Nanobody edits against a bacterial YfcL family protein

The site on this bacterial YfcL family protein is mostly helical and chemically mixed, with leucine, isoleucine and methionine lying among serines and acidic residues. A binder has to cover the greasy side chains while leaving the polar ones with partners or water. All structures and binding effects here are computed, not measured, and may be mistaken.

Target sequence: MQIERAENLLQWLLSEEDCENDDRRFYCSYLIAHTSLAMSDSVSDSNFFSTMAQSLLETLDKDKLSDQDKTGINSLWLEACDL

Starting nanobody: QVQLVESGGGSVQPGESLRLSCQASGRTLSDFMMAWYRQAPGKQRELVARINLKGGTNYGDSAWGRFTISRDNTRNTVYLQMTSLNVEDTAVYYCNGLLLRGGGRPTAEQYWGRGTQVTVSS

Modelled complex:
Amino acid sequence: MQIERAENLLQWLLSEEDCENDDRRFYCSYLIAHTSLAMSDSVSDSNFFSTMAQSLLETLDKDKLSDQDKTGINSLWLEACDL
Amino acid sequence: QVQLVESGGGSVQPGESLRLSCQASGRTLSDFMMAWYRQAPGKQRELVARINLKGGTNYGDSAWGRFTISRDNTRNTVYLQMTSLNVEDTAVYYCNGLLLRGGGRPTAEQYWGRGTQVTVSS
Repeated sequence: MQIERAENLLQWLLSEEDCENDDRRFYCSYLIAHTSLAMSDSVSDSNFFSTMAQSLLETLDKDKLSDQDKTGINSLWLEACDL
Repeated sequence: QVQLVESGGGSVQPGESLRLSCQASGRTLSDFMMAWYRQAPGKQRELVARINLKGGTNYGDSAWGRFTISRDNTRNTVYLQMTSLNVEDTAVYYCNGLLLRGGGRPTAEQYWGRGTQVTVSS
């Protein structure tokens, strides 16, 4: 079963990672890694977005990220979800 | 250093088949989410097929029903089996890999092959 929304989101992130802003490149790479893992575990777009939401909730608190990085990653995620 | 090398491209007539190969070196494919992209003259690069870490596959609209992506980890190679080729399939085909890196700040690294030309003409 294809996960069309997840695929569009991944391709958008990969395109956005090609930018000059070091912080935004990192935020893209962080989300690309989580998106790739979630896609590998998911059988549907609904399952994918549930997995992403849970993964980000757990890892943003657990990873050693500054408040600025957490805000940047969350803001980028909101952009990605509006596609 | 990770390198991806495509092979198997060439010229064929409409209706024929080709099998593309992408061999990885420097790292095992088991850590990669792999894909084939293509770019035809005057068009944007587009997804043809993706194979995820657990072997699940996803196909672009142009490839659905005609192309099959597969992985052979023992040969460290990803394949694209193309059947029922037509002139609109003429493009450079690129192998793409996303290497996932773990740790305290997990990230992904993207790798591209140089491409292999597929030409379908009558």

Numbering is sequential along each chain. Initially, the nanobody's CDR2 loop meets target Glu7, Ser40 and Asp41, while CDR3 lies along the helix bearing Ser29, Ala33 and Leu37. Every edit is in the binder. Each variant is compared with the parent, the best design so far, and its edits are kept only if it becomes the new parent.

For Leu53Ser/Thr107Ser, predicted binding moves sharply downward. In the parent, CDR2 Leu53 rests against target Ser40 and makes a backbone hydrogen bond there, while CDR3 Thr107 contacts target Phe26 and Ser29. Both serines offer less nonpolar surface, a possible cause, but the variant has no reliable pose to inspect.

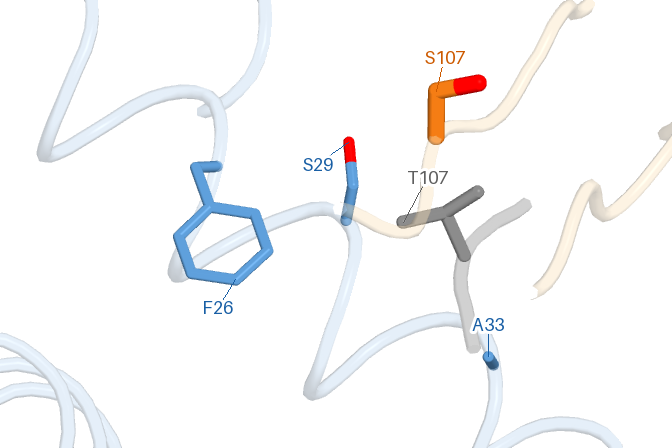
Thr107Ser beside target Phe26, Ser29 and Ala33, with the old side chain gray, the new one orange and target residues blue. In every panel, a dashed line is a polar contact in that particular model; some don't hold up in repeat predictions, and the text doesn't count them.

The edits Leu53Met/Gly102Leu leave predicted binding about level. Met53 only grazes target Ser36, Leu37 and Ser40, without the hydrogen bond that Leu53 makes. In CDR3, Leu102 brushes target Leu37, where glycine has no steady contact. The added hydrophobic surface seems to find little to cover.

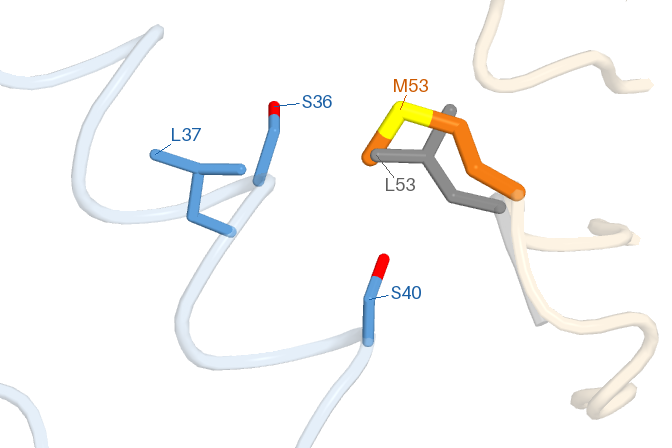
Leu53Met with target Ser36, Leu37 and Ser40.

With Pro106Gly/Gln110Ile, the modelled complex seems much more loosely bound. Both CDR3 residues make only light contact in the parent, Pro106 around target Ala33 and Gln110 at target Leu14, so contacts explain little. Trading rigid proline for flexible glycine may loosen the loop, and no dependable pose emerges.

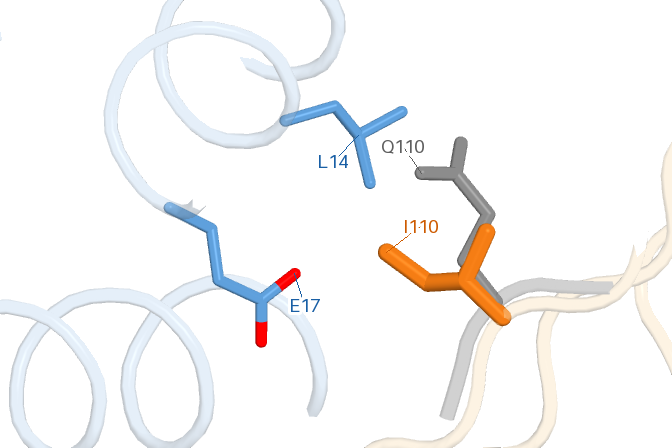
Gln110Ile near target Leu14 and Glu17, overlaid on the parent's pose.

For the Leu100Asp/Gln110Glu variant, predicted affinity declines steeply. CDR3 Leu100 normally covers target Ser36 and Leu37, where a carboxylate would be costly to bury. Both edits also add negative charge against an acidic target. Either effect could contribute, though the variant's placement is too uncertain to tell.

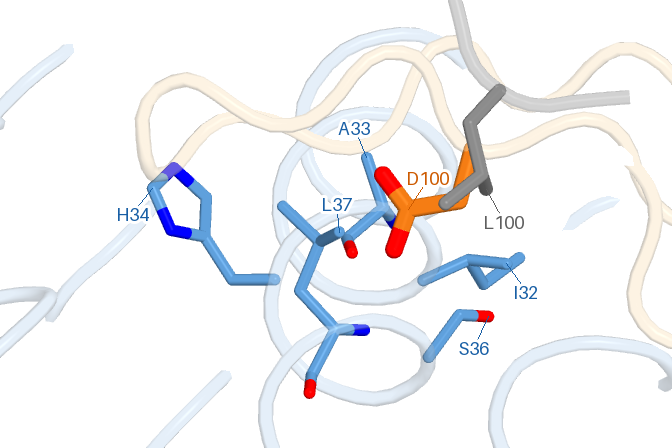
Leu100Asp near target Ala33, Ser36 and Leu37, overlaid on the parent's pose.

Arg50Phe/Leu100Val sends predicted binding in neither direction. CDR2 Arg50 gives up its salt bridge to target Glu7, and the phenyl ring lies against target Leu10, Ser36, Met39 and Ser40. The shorter Val100 loses steady contact. The pose shifts, bringing binder Met33 onto target Leu37 and binder Tyr37 onto target Leu14, while binder Lys54 loses its salt bridge to target Asp41. New hydrophobic packing may offset the lost charge pairs.

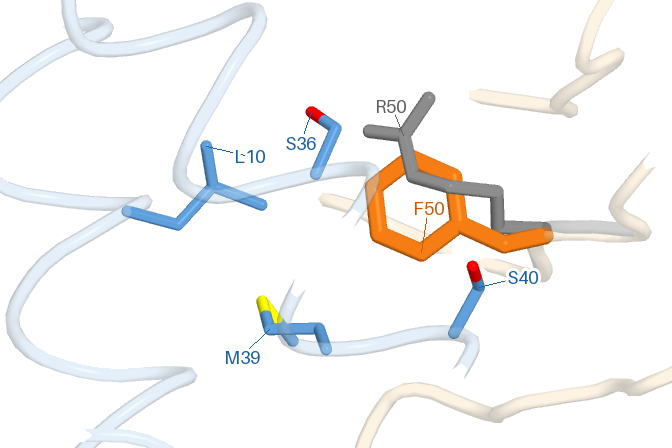
Arg50Phe with target Leu10, Ser36, Met39 and Ser40, the parent overlaid on the variant's pose.

The consequence of Lys54Leu/Leu100Met is much worse predicted binding. Leucine cannot reproduce the salt bridge from CDR2 Lys54 to target Asp41, and methionine puts a more flexible chain where Leu100 meets target Ser36 and Leu37. The variant has no clear pose, and the two effects cannot be separated.

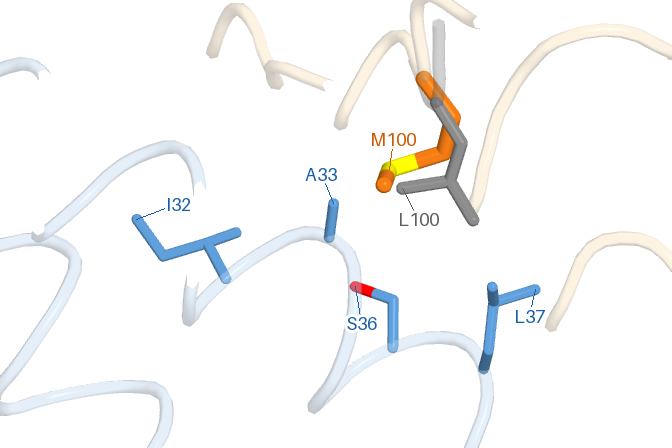
Leu100Met with target Ile32, Ala33, Ser36 and Leu37.

With Arg50Lys/Arg105Lys, the complex is predicted to be far more loosely bound. The parent's Arg50 pairs with target Glu7 and touches Leu10, and its CDR3 Arg105 lies against target Phe26 and Leu65. Lysine keeps the charge but lacks the flat guanidinium group, so charge alone seems insufficient. The model finds no convincing placement.

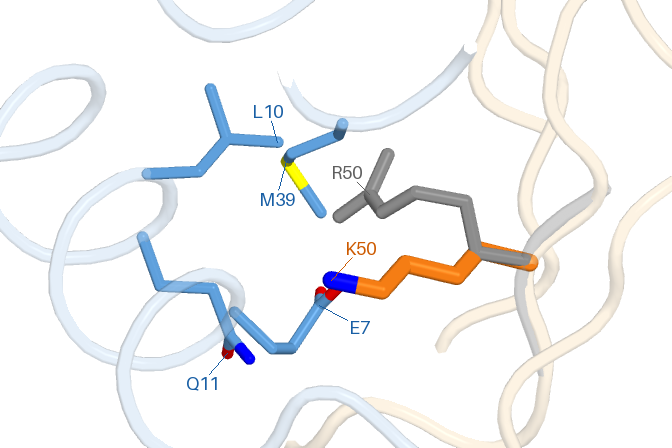
Arg50Lys near target Glu7, Leu10 and Met39, overlaid on the parent's pose.

For Asn58Arg/Tyr59Gly, computed affinity falls a long way. In the parent's CDR2, Asn58 skims target Gln2, Ile3 and Glu7, and Tyr59 makes a backbone hydrogen bond with target Gln2. Arginine may crowd this spot, and glycine may make the strand too mobile, but there is no trustworthy pose to check.

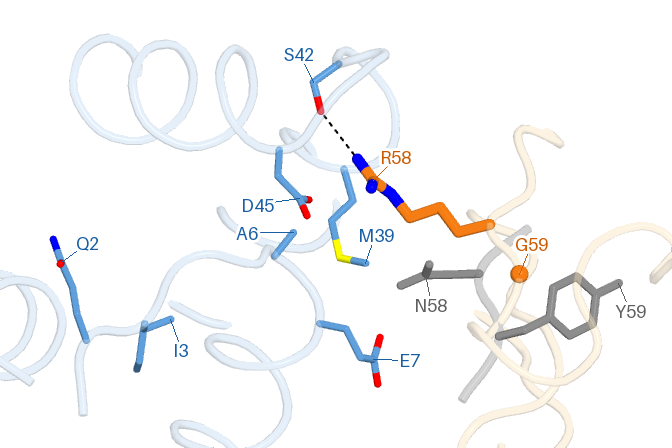
Asn58Arg/Tyr59Gly with nearby target residues including Gln2, Ile3 and Glu7.

Under Tyr59Pro/Arg105Glu, predicted binding moves upward, and this variant becomes the parent. Pro59 loses the hydrogen bond to target Gln2, Glu105 leaves target Phe26 and Leu65, and neither has a steady new partner. The contacts do not explain the gain, although proline may stiffen the backbone. The old contacts appear dispensable.

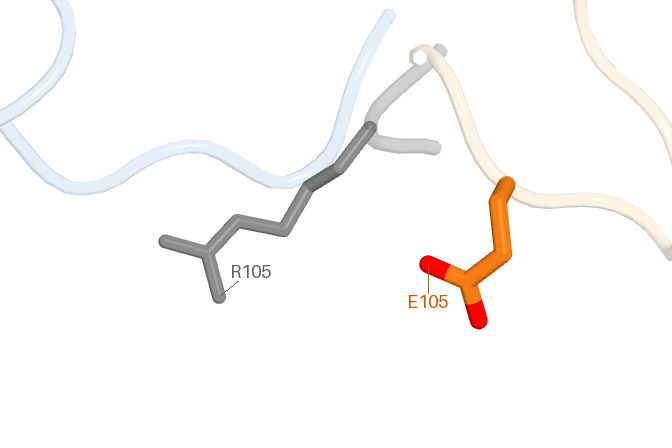
Arg105Glu, with the earlier parent overlaid on the variant's pose and no target residue near enough to draw.

The edits Asn52Thr/Asn58Val worsen predicted binding. In CDR2, Thr52 sits against target Ser40 as asparagine does, and Val58 turns a glancing touch on target Ile3 into packing with Ile3 and Glu7. Binder Leu100 gains target Ala33, but binder Ala108 loses a backbone hydrogen bond to target Ser29. That loss, or a nonpolar group beside an acid, may outweigh the added packing.

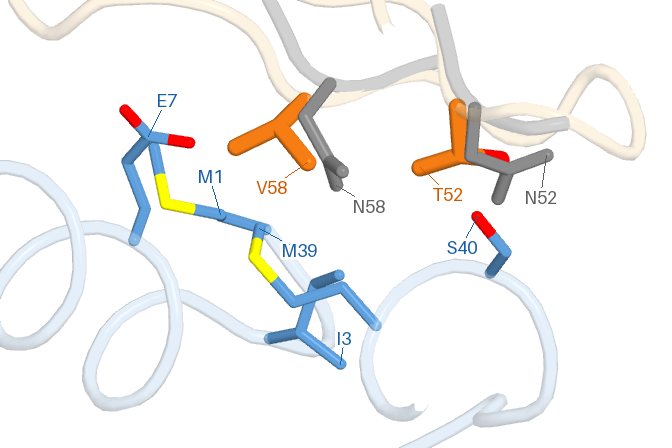
Asn52Thr/Asn58Val with target Ile3, Glu7, Met39 and Ser40.

With Leu53Met/Asn58Val, the modelled complex seems much less tightly bound. Val58 again lies against target Ile3 and Glu7, and Met53 again trades its hold on target Ser40 for faint contacts. Framework Tyr37 of the binder also loses a hydrogen bond to target Gln11. Leu53Met is tolerated in its earlier pairing, so suspicion falls on Val58, though the parent differs too.

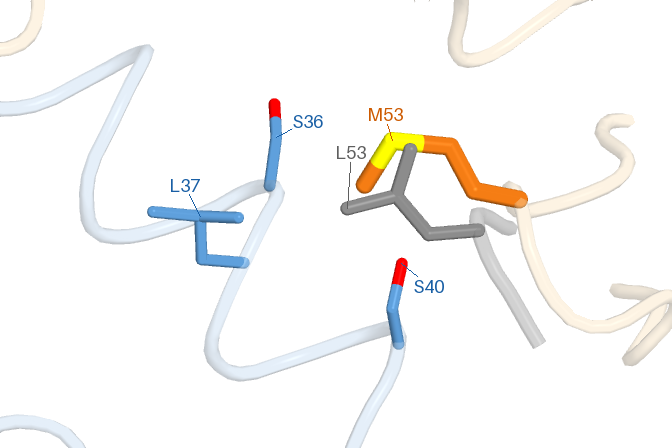
Leu53Met beside target Ser36, Leu37 and Ser40.

For the Ala108Asn/Gln110Trp variant, predicted affinity declines heavily. CDR3 Ala108 tucks against target Ile32 and Ala33, with its backbone hydrogen-bonded to Ser29, while Gln110 hardly reaches target Leu14. Larger side chains could prevent this close approach, and the variant has no well-defined pose.

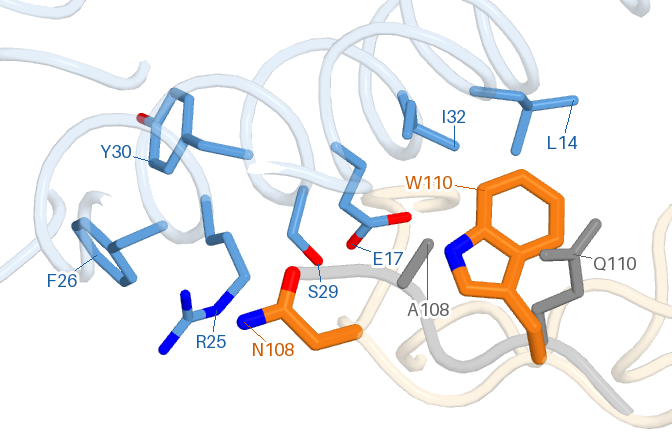
Ala108Asn/Gln110Trp near target Leu14, Ser29 and Ile32, overlaid on the parent's pose.

For Asn52Arg/Gly102Asn, the predicted direction is upward, and this variant becomes the parent. Where Asn52 contacts just target Ser40, arginine spans Ile3, Met39 and Ser40 and hydrogen-bonds to the backbone of Ser42. Binder Leu53 and Lys54 gain backbone-to-backbone hydrogen bonds with target Ser40, and binder Met33 now touches it too. These gains seem to outweigh losing the Lys54 salt bridge and the Thr107 contacts. Asn102, like glycine, has no steady partner, so Arg52 is the likelier contributor, though it is not tested alone.

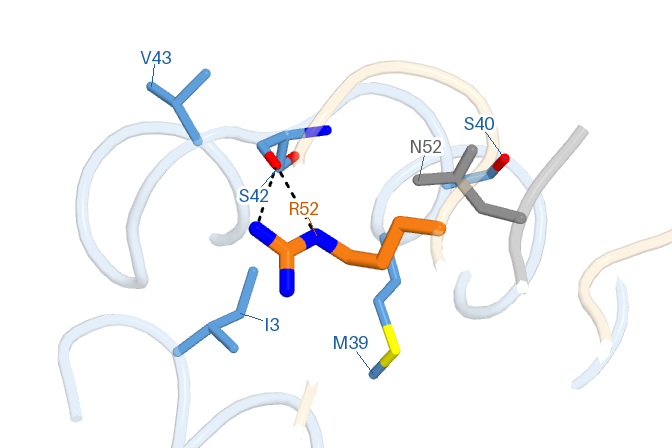
Asn52Arg with target Ile3, Met39, Ser40 and Ser42.

The effect of Arg50Pro/Gly55Ser is a large loss of predicted binding. Proline cannot make the Arg50 salt bridge to target Glu7 and may distort the strand. Serine adds a side chain at CDR2 Gly55, which passes lightly by target Ser40 and Ser42. No reliable pose shows which matters more.

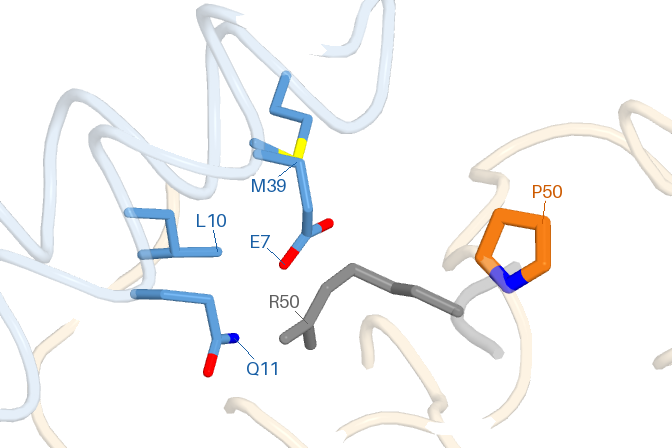
Arg50Pro near target Glu7, Leu10 and Met39, overlaid on the parent's pose.

With Arg50Tyr/Gly55Tyr, the computed complex seems far looser. The charged partner for target Glu7 is again removed, and a bulky ring replaces the glycine near target Ser40 and Ser42. Since phenylalanine is tolerated at position 50 in an earlier parent, crowding at 55 is a plausible cause, but the variant's placement is unresolved.

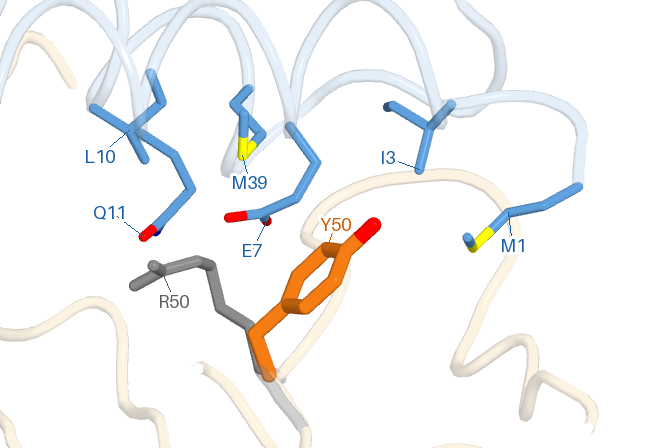
Arg50Tyr near target Ile3, Glu7, Leu10 and Met39, overlaid on the parent's pose.

For Leu98Phe/Arg101Ser, predicted affinity drops substantially. In this parent's CDR3, Leu98 lightly meets target Leu10, Leu14 and Ser36, and Arg101 lies against target Leu37. Serine is probably too short to cover that leucine, and phenylalanine may be too large for its space. The variant does not settle into a clear pose.

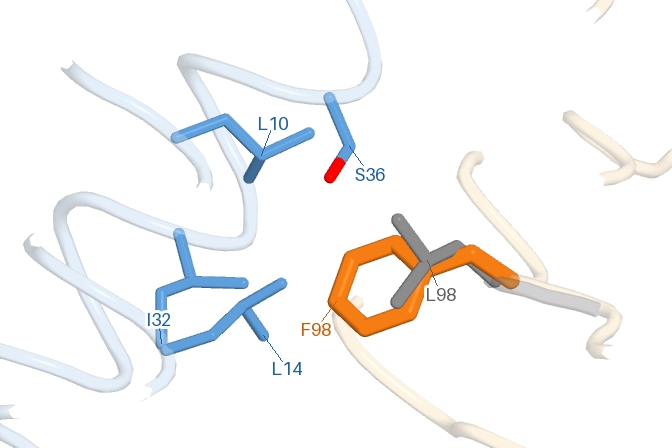
Leu98Phe near target Leu10, Leu14, Ile32 and Ser36, overlaid on the parent's pose.

Arg52Lys/Pro106Ala takes predicted binding strongly downward. Lys52 only skims target Met39, Ser40 and Ser42, losing arginine's packing and its hydrogen bond to the Ser42 backbone. Binder Leu53 also loses its backbone-to-backbone bond with target Ser40, and binder Asn58 its packing on target Glu7. Ala106 keeps proline's contacts with target Ala33 and Leu37. This points to the guanidinium at 52, although a more flexible CDR3 could contribute.

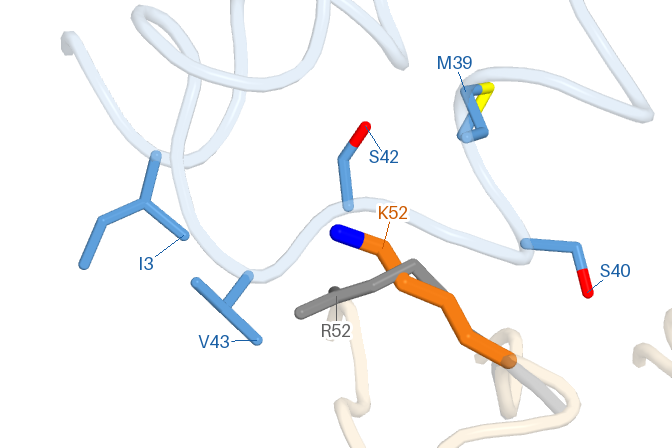
Arg52Lys with target Ile3, Met39, Ser40 and Ser42.

The edits Gly55Asp/Leu98Phe make predicted binding much worse. Phe98 packs more fully than leucine, against target Leu10, Leu14, Ile32 and Ser36. Asp55 merely brushes target Ser42 and Val43, bringing negative charge toward an acidic target. Binder Asn58 loses the hydrogen bond and packing it has with target Glu7 in the parent, suggesting that filling one patch can come at the expense of the fit elsewhere.

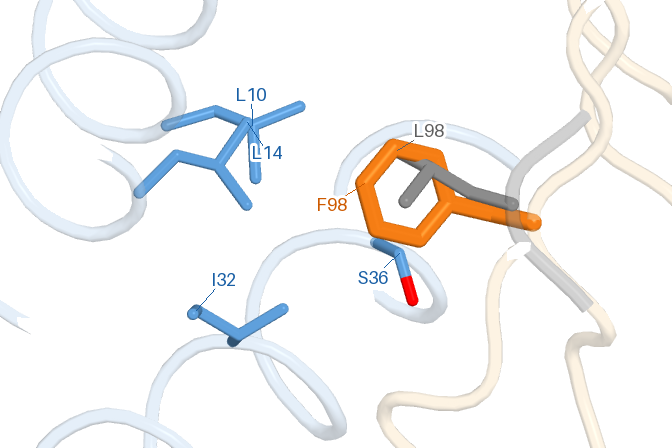
Leu98Phe with target Leu10, Leu14, Ile32 and Ser36.

With Asn58Leu/Ala108Leu, the complex is expected to be much more loosely bound. Leucine cannot make the Asn58 hydrogen bond to target Glu7, and it may not fit where Ala108 meets target Ser29 and Ile32. The nanobody adopts a different pose, with Leu58 against target Gln2 and Leu108 against target Leu56, Leu57 and Trp77.

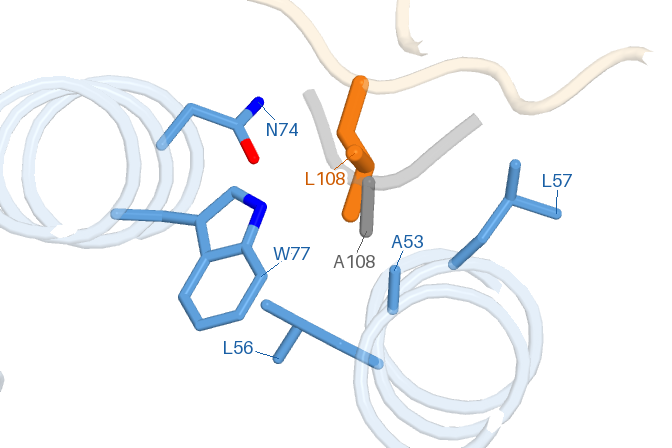
Ala108Leu with target Leu56, Leu57 and Trp77, the parent overlaid on the variant's pose.

The best design carries Asn52Arg/Tyr59Pro/Gly102Asn/Arg105Glu. It is predicted to bind far better than the starting nanobody, and its interface is modelled with confidence.

Final sequence: QVQLVESGGGSVQPGESLRLSCQASGRTLSDFMMAWYRQAPGKQRELVARIRLKGGTNPGDSAWGRFTISRDNTRNTVYLQMTSLNVEDTAVYYCNGLLLRNGGEPTAEQYWGRGTQVTVSS

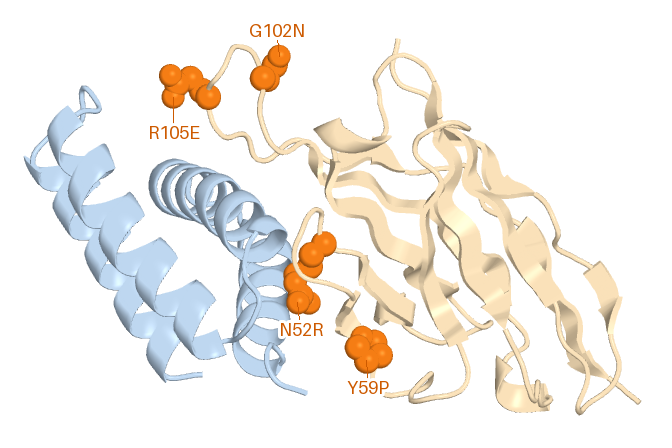
The final complex, with the target pale blue, the binder pale orange and the side chains that differ from the start as orange spheres.

The predictions favor a binder that holds the target's Met39 to Ser42 stretch with CDR2. Arginine at binder position 52 supplies both packing and a hydrogen bond, while the backbones of Leu53 and Lys54 bond to target Ser40 and Met33 packs alongside. Target Glu7 is served by binder Arg50 and the small polar Asn58, and target Gln11 by binder Tyr37. Phenylalanine at 50 is a possible alternative, but comes with a shifted pose. Along the target helix from Ser29 to Leu37, the favored binder residues are hydrophobic Leu100, long Arg101, rigid Pro106 and small Ala108.

The predictions disfavor lysine in place of arginine at 50 or 52, larger residues at 55, 98 or 108, hydrophobic residues or arginine at 58, aspartate or methionine at 100, and every replacement tried for Gln110. Because all edits come in pairs, these preferences are inferences. Overall, the modelled target rewards a close fit with its hydrogen bonds satisfied more than it rewards extra hydrophobic bulk.